A minibinder for the phosphatase NudJ

The binder covers a patch of NudJ, a phosphatase from Xanthomonadaceae, where the end of a helix and the loop after it meet neighboring strands and a turn. This surface offers nonpolar side chains alongside exposed backbone. All structures and binding effects described here are computed, not measured.

Target sequence: MSYREGRFWQPDVTVATVVVRDGKLLCVEERVAGQLVINQPAGHLEPDESLQEAAIREALEETGWNVRLTGFVGAYQWKAPLNPDGSGGRHYLRFAFCGEVLGFDDQRKLDEGIVRAVWWTPAELQSESARHRSPLVWQVVADFLAGRQQPLELAQQIA

Starting binder, 63 residues: SELEAFKKAIESIEFKTSGQEVVAIVAIEIAKEKGVEEALKFIKNLSRELYEKALEKFKELMQ

Co-folded model of the target and the binder:
Amino acid sequence: MSYREGRFWQPDVTVATVVVRDGKLLCVEERVAGQLVINQPAGHLEPDESLQEAAIREALEETGWNVRLTGFVGAYQWKAPLNPDGSGGRHYLRFAFCGEVLGFDDQRKLDEGIVRAVWWTPAELQSESARHRSPLVWQVVADFLAGRQQPLELAQQIA
Amino acid sequence: SELEAFKKAIESIEFKTSGQEVVAIVAIEIAKEKGVEEALKFIKNLSRELYEKALEKFKELMQ
Repeated sequence: MSYREGRFWQPDVTVATVVVRDGKLLCVEERVAGQLVINQPAGHLEPDESLQEAAIREALEETGWNVRLTGFVGAYQWKAPLNPDGSGGRHYLRFAFCGEVLGFDDQRKLDEGIVRAVWWTPAELQSESARHRSPLVWQVVADFLAGRQQPLELAQQIA
Repeated sequence: SELEAFKKAIESIEFKTSGQEVVAIVAIEIAKEKGVEEALKFIKNLSRELYEKALEKFKELMQ
């Protein structure tokens, strides 16, 4: 039983990685509530892992690509709108990294709900804005493309 | 030509991050397919710093 379990409000802590190769960005197409949406490789922080470990794990699980992180893009907050039935409204705290591929694991089955991983140019991703899972999808890419690539130590785990 | 001057302008820029390198790669492809004006618009929408550097060098090479 956690000392602080249920005692304080907590956001949905997530990670995401802008993975680049030859002018293209690794994107994930997934089915959420019947809709095909587009995101970076991304997901929730799990117990007993660092933000950097989570980013690498999510990239592998969602795309089959092993990645090396090359920098920290930033921390972002976004509150999703409520659904008509009053559900939803999650408050995301997202830590975004950038990285490059090390190799593809062709033996891995992708996570449930993942339709495919695809390499798109920034223009292709931008043209699909109506299908972005959230405004974070483009904001993170835009900041990265503008030159935000900070040392990984800004998002470090203290042993 | 206009395209060659643009390519030289882009190639003369020293990129500090991998994101800037992506922008450069894509901008050259846009210039080939849709012209230099569209490539400059693409850069401007993503990075004011790169846009100003590219435009300055491009204008210099077109003189």

The binder's second helix lies against target Val20, Gly23, Pro122 and Leu145, while the end of its third helix and the adjoining loop reach target Trp138, Leu145 and Ala146. Each variant edits the template, meaning the best binder so far.

1. In p.Val22Leu/p.Ile25Tyr/p.Leu46Val, the original valine touches target Val20, Gly23, Pro122 and Leu145, the isoleucine Gly23, and the leucine Trp138 and Leu145. Our calculations indicate that the set is roughly neutral toward complex formation. Leucine adds target Leu25 and tyrosine hydrogen-bonds to the target Asp22 backbone, but valine loses Trp138. Gains and losses may cancel, and the template stays.

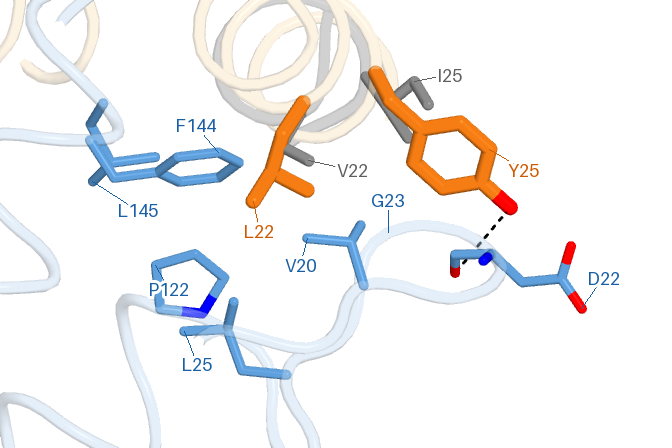
Edits p.Val22Leu/p.Ile25Tyr, with old side chains gray, new ones orange, and target residues including Asp22, Gly23 and Leu25 blue. In every panel, a dashed line is a polar contact in that particular model; the discussion ignores those that don't recur across predictions.

2. In p.Gln20Leu/p.Val22Leu/p.Leu46Glu, the same valine and leucine change along with a glutamine that grazes target Leu145, Ala146 and Gly147. This variant is predicted to be far less able to bind. No reliable complex emerges. Charge near target Leu145 may contribute, but no edit is isolated.

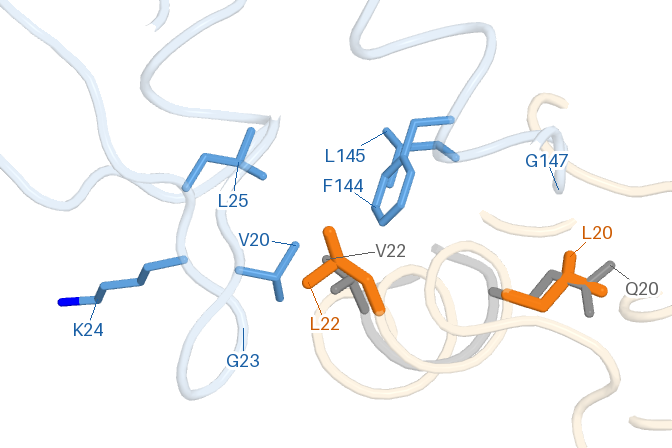
Edits p.Gln20Leu/p.Val22Leu with target Val20, Leu145 and Gly147.

3. Binder Ser47, in the loop, rests against target Ala146. If p.Ser47Asn is introduced, the computed verdict is a large improvement. Asparagine keeps that contact and hydrogen-bonds to the target Leu145 backbone, probably because its amide reaches farther than a serine hydroxyl. This becomes the template.

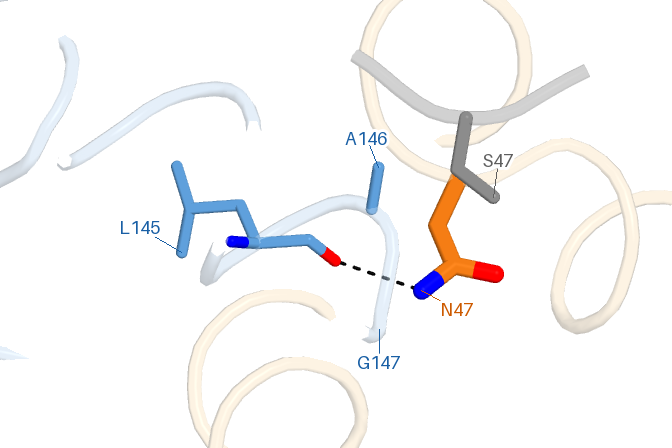
Edit p.Ser47Asn with target Leu145, Ala146 and Gly147.

4. The edits p.Gln20Arg/p.Val26Ala/p.Asn47Gly replace a glutamine grazing target Leu145, a valine now against target Gly23, and the hydrogen-bonding asparagine. Against the template, predicted binding is far weaker. The binder cannot be placed with confidence. Losing the amide is a plausible cause, though the other edits may contribute.

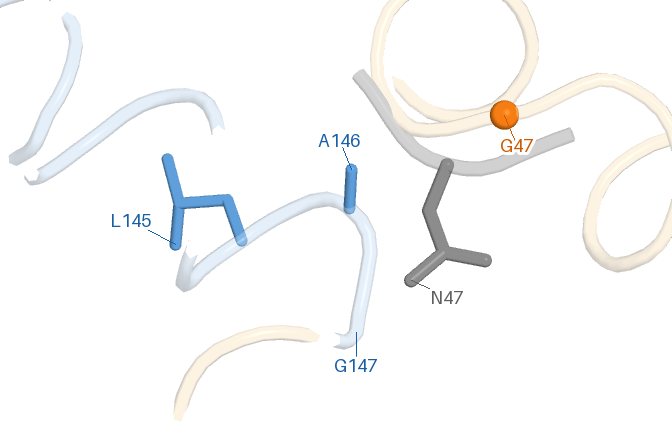
Edit p.Asn47Gly, laid onto the earlier design's pose, with target Leu145 and Ala146.

5. The edit p.Gln20Val changes only the glutamine that skims target Leu145. In the model, it seems to hurt binding. Valine merely brushes target Leu145 and Gly147, and binder Ile25 loses a contact with target Asp22. A beta-branched residue may suit this helix less well.

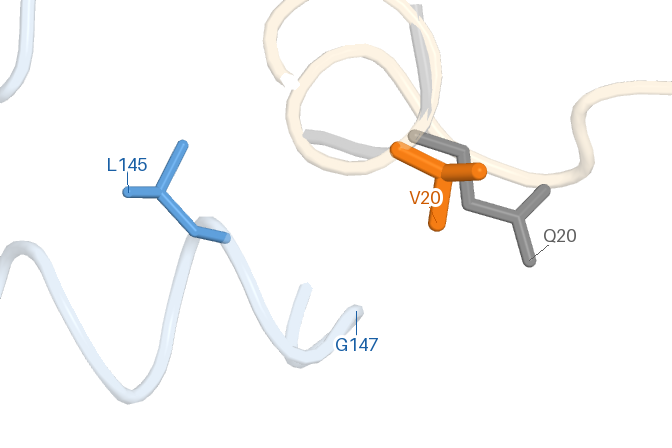
Edit p.Gln20Val with target Leu145 and Gly147.

6. The edit p.Val22Ile enlarges the residue nestled among target Val20, Gly23, Pro122 and Leu145. This change within the binding region strongly disfavors predicted binding. Isoleucine loses Pro122, and binder Ile25 leaves target Asp22 and Gly23, suggesting that the extra methyl group displaces the helix.

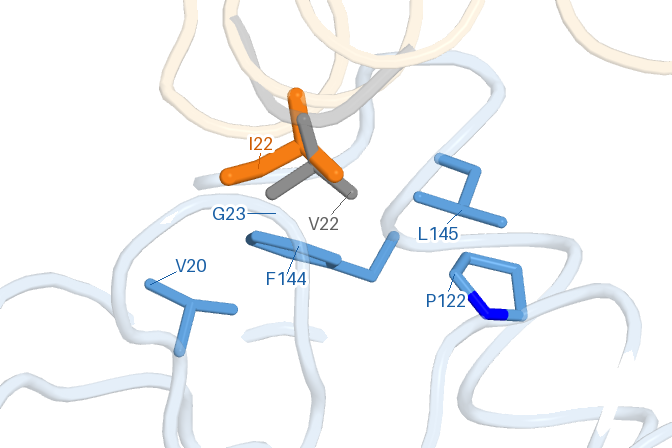
Edit p.Val22Ile with target Val20, Gly23, Pro122 and Leu145.

7. The edits p.Val22Trp/p.Ile25Val/p.Leu46Lys replace that nestled valine, the isoleucine on target Asp22 and Gly23, and the leucine on target Leu145. Our calculations indicate that they strongly disfavor complex formation. No dependable pose results, so the tryptophan's bulk and the lysine's charge remain only suspects.

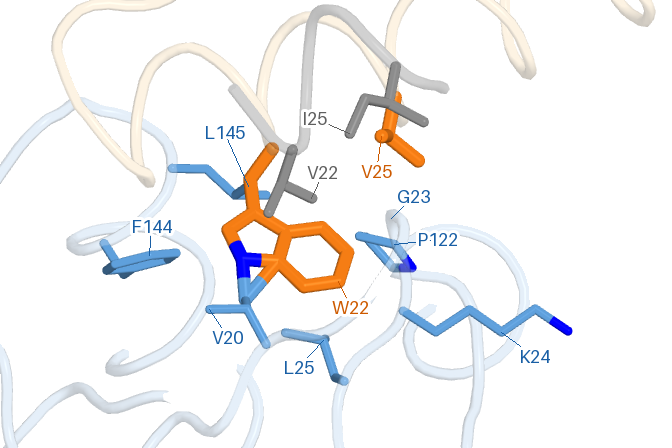
Edits p.Val22Trp/p.Ile25Val with target Gly23, Pro122 and Leu145.

8. Binder Ser18 touches target Phe144 and hydrogen-bonds to target Gln149 through both backbone and side chain. The p.Ser18Arg variant is expected to be less able to bind. Arginine forms a salt bridge with target Glu100 but gives up the side-chain bond to Gln149, apparently a poor trade.

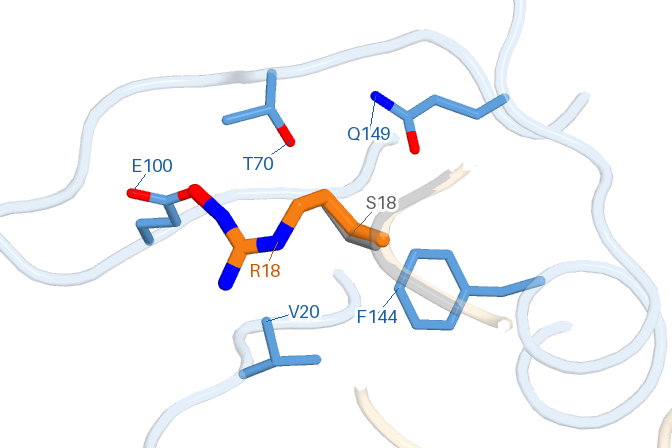
Edit p.Ser18Arg with target Glu100, Phe144 and Gln149.

9. Binder Asn47 bonds to the target Leu145 backbone and touches Ala146. If p.Asn47Lys is introduced, the predicted verdict is severe impairment. No convincing placement is found. A long, flexible cation presumably cannot reproduce the compact amide's bond.

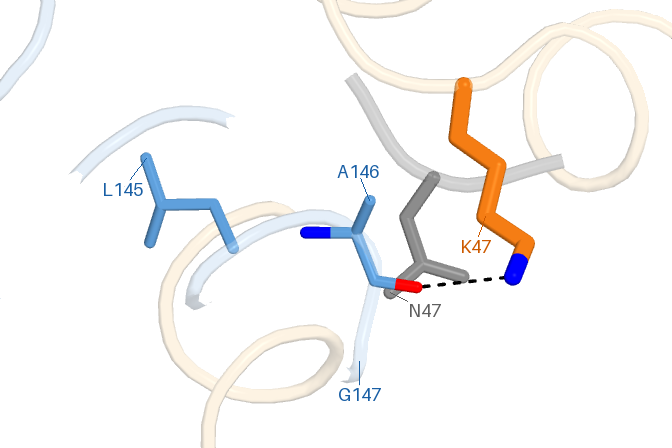
Edit p.Asn47Lys with target Leu145, Ala146 and Gly147.

10. The edit p.Leu46Ser replaces the leucine lying against target Leu145. Compared with the template, modelled binding is stronger. Serine makes a backbone-to-backbone hydrogen bond with target Ala146, binder Asn47 also bonds to that backbone, and binder Val26 regains its starting contact with target Pro122. A smaller, polar side chain probably lets the chains settle closer. The edit is carried forward.

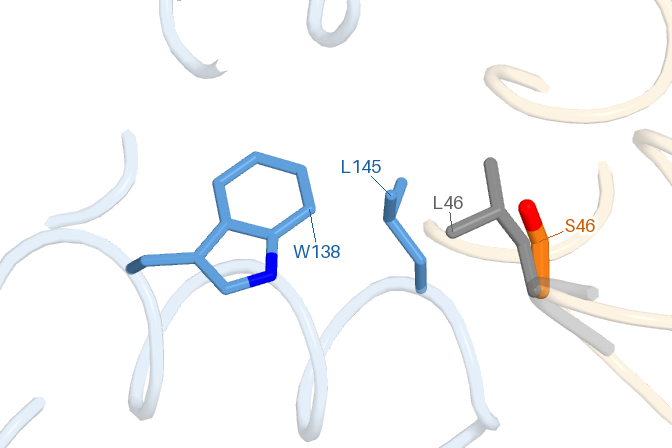
Edit p.Leu46Ser with target Trp138 and Leu145.

11. Next, p.Ser46Asn replaces the serine whose backbone bonds to target Ala146. By calculation, it seems about binding-neutral. Asparagine keeps the bond and adds packing against target Leu145, while binder Val26 loses target Pro122, perhaps an even exchange. The template keeps serine.

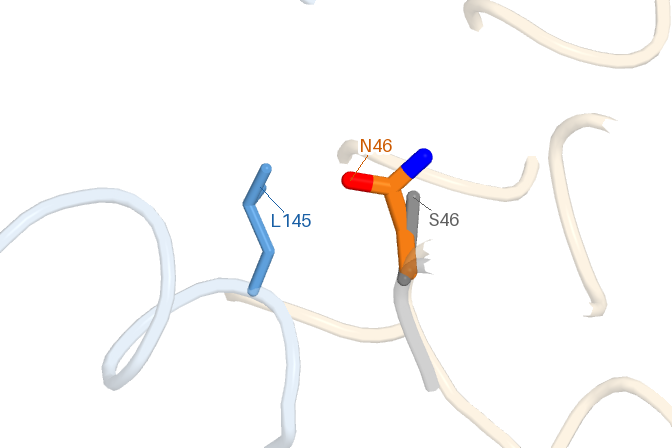
Edit p.Ser46Asn with target Leu145.

12. The edit p.Ser46Asp puts a carboxylate at the same position, beside target Ala146. It is predicted to disfavor binding. The backbone bond disappears, aspartate only skims target Leu145 and Ala146, and binder Val26 loses target Pro122. Since the similarly sized asparagine is tolerated, charge is the likely problem near the carbonyls ending the target helix.

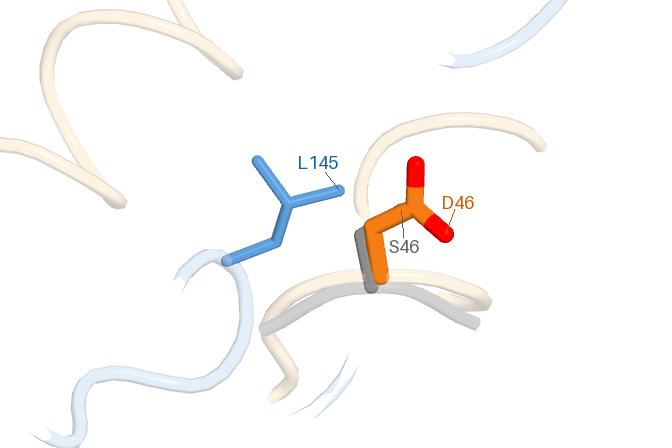
Edit p.Ser46Asp with target Leu145.

13. With p.Ser46Arg, the serine bonded to target Ala146 gives way to a positive side chain. Our calculations indicate that this strongly disfavors complex formation. There is no trustworthy pose to inspect, but arginine may be too large for such a close approach.

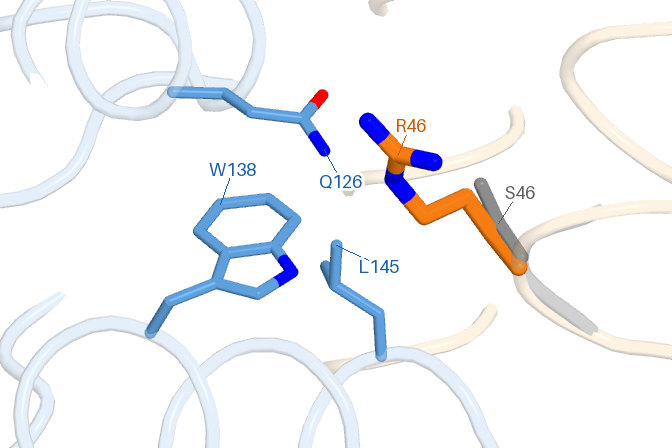
Edit p.Ser46Arg, laid onto the earlier design's pose, with target Gln126, Trp138 and Leu145.

14. The edits p.Ser18Gln/p.Val26Ala/p.Ser46Asn replace the serine on target Phe144 and Gln149, the valine on Pro122, and the serine bonded to Ala146. The variant is predicted to be better able to bind. Glutamine retains the bonds to Gln149 and the Phe144 contact, adds a hydrogen bond to target Thr70, and packs against Thr70 and Gln149. Alanine scarcely reaches the target, while asparagine keeps the backbone bond and touches target Leu145. Glutamine's reach may explain the gain, but it is never tested alone. All three edits enter the template.

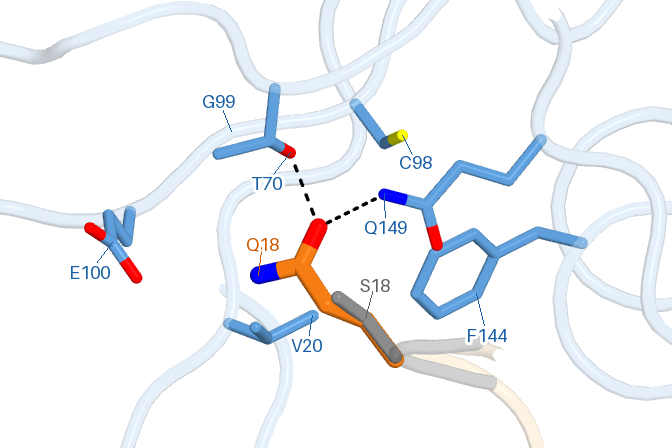
Edit p.Ser18Gln with target Thr70, Phe144 and Gln149.

15. Binder Val22 now touches target Phe144 as well as Val20, Gly23, Pro122 and Leu145. If p.Val22Ile is introduced here, the computed verdict is impairment. Isoleucine loses Phe144 but keeps the rest. Because leucine is tolerated in variant 1, albeit with other edits, shape may matter more than volume.

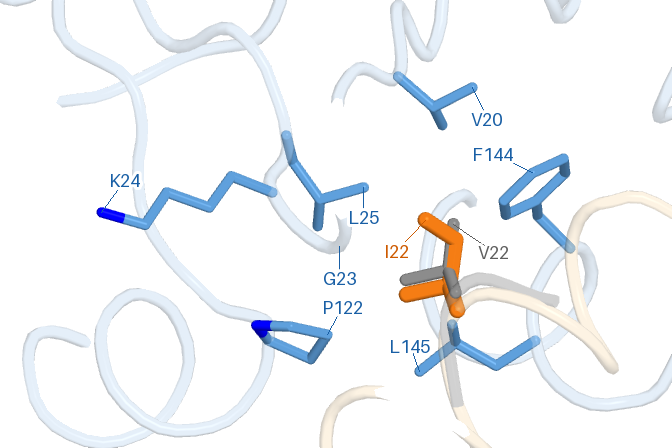
Edit p.Val22Ile with target Val20, Pro122, Phe144 and Leu145.

16. The edit p.Val23Trp replaces a valine resting on target Leu145. Relative to the template, predicted binding is far weaker. Tryptophan hardly meets Leu145, and binder Gln18 loses its packing on target Thr70 and Gln149 and its side-chain bond to the latter. Binder Gln18, Ala26 and Ile30 pick up target Val20, Pro122 and Ala123, respectively, suggesting that the bulky ring shifts the whole helix.

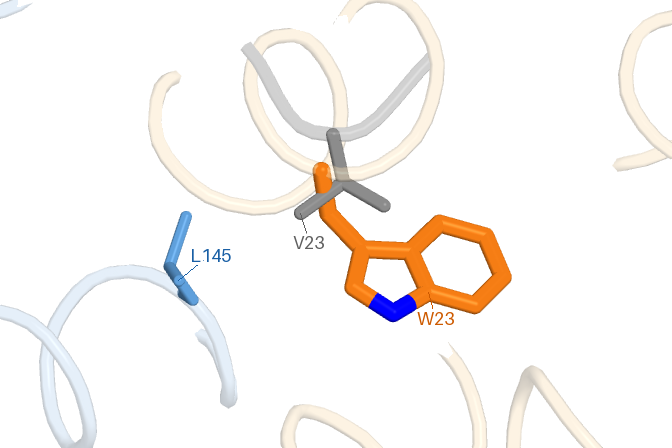
Edit p.Val23Trp with target Leu145.

The best design is variant 14, which differs from the start by p.Ser18Gln/p.Val26Ala/p.Leu46Asn/p.Ser47Asn. Its predicted binding is far better than that of the starting binder, and its interface is modelled with confidence.

Final sequence: SELEAFKKAIESIEFKTQGQEVVAIAAIEIAKEKGVEEALKFIKNNNRELYEKALEKFKELMQ

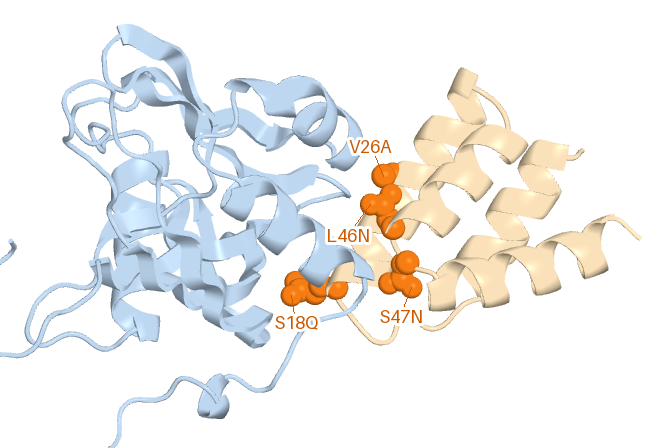
The final complex, with the target pale blue, the binder pale orange, and side chains that differ from the start as orange spheres.

Against this target, the predictions favor a compact nonpolar center flanked by neutral hydrogen-bonding groups. At the center, binder Val22 fits among target Val20, Gly23, Pro122, Phe144 and Leu145, binder Val23 covers target Leu145, and binder Ile25 lies on target Asp22 and Gly23. On one flank, binder Thr17 meets target Gly147 and Gln149, and binder position 18 suits a side chain that bonds to Gln149, with glutamine also reaching target Thr70. On the other, the predictions favor asparagine at binder position 47 and serine or asparagine at 46, engaging the backbone of target Leu145 and Ala146.

In the binder, they argue against isoleucine at 22, tryptophan at 23, valine at 20, arginine at 18, lysine at 47, and aspartate or arginine at 46. Close fit and hydrogen bonds to exposed backbone appear to serve this surface better than added bulk or charge.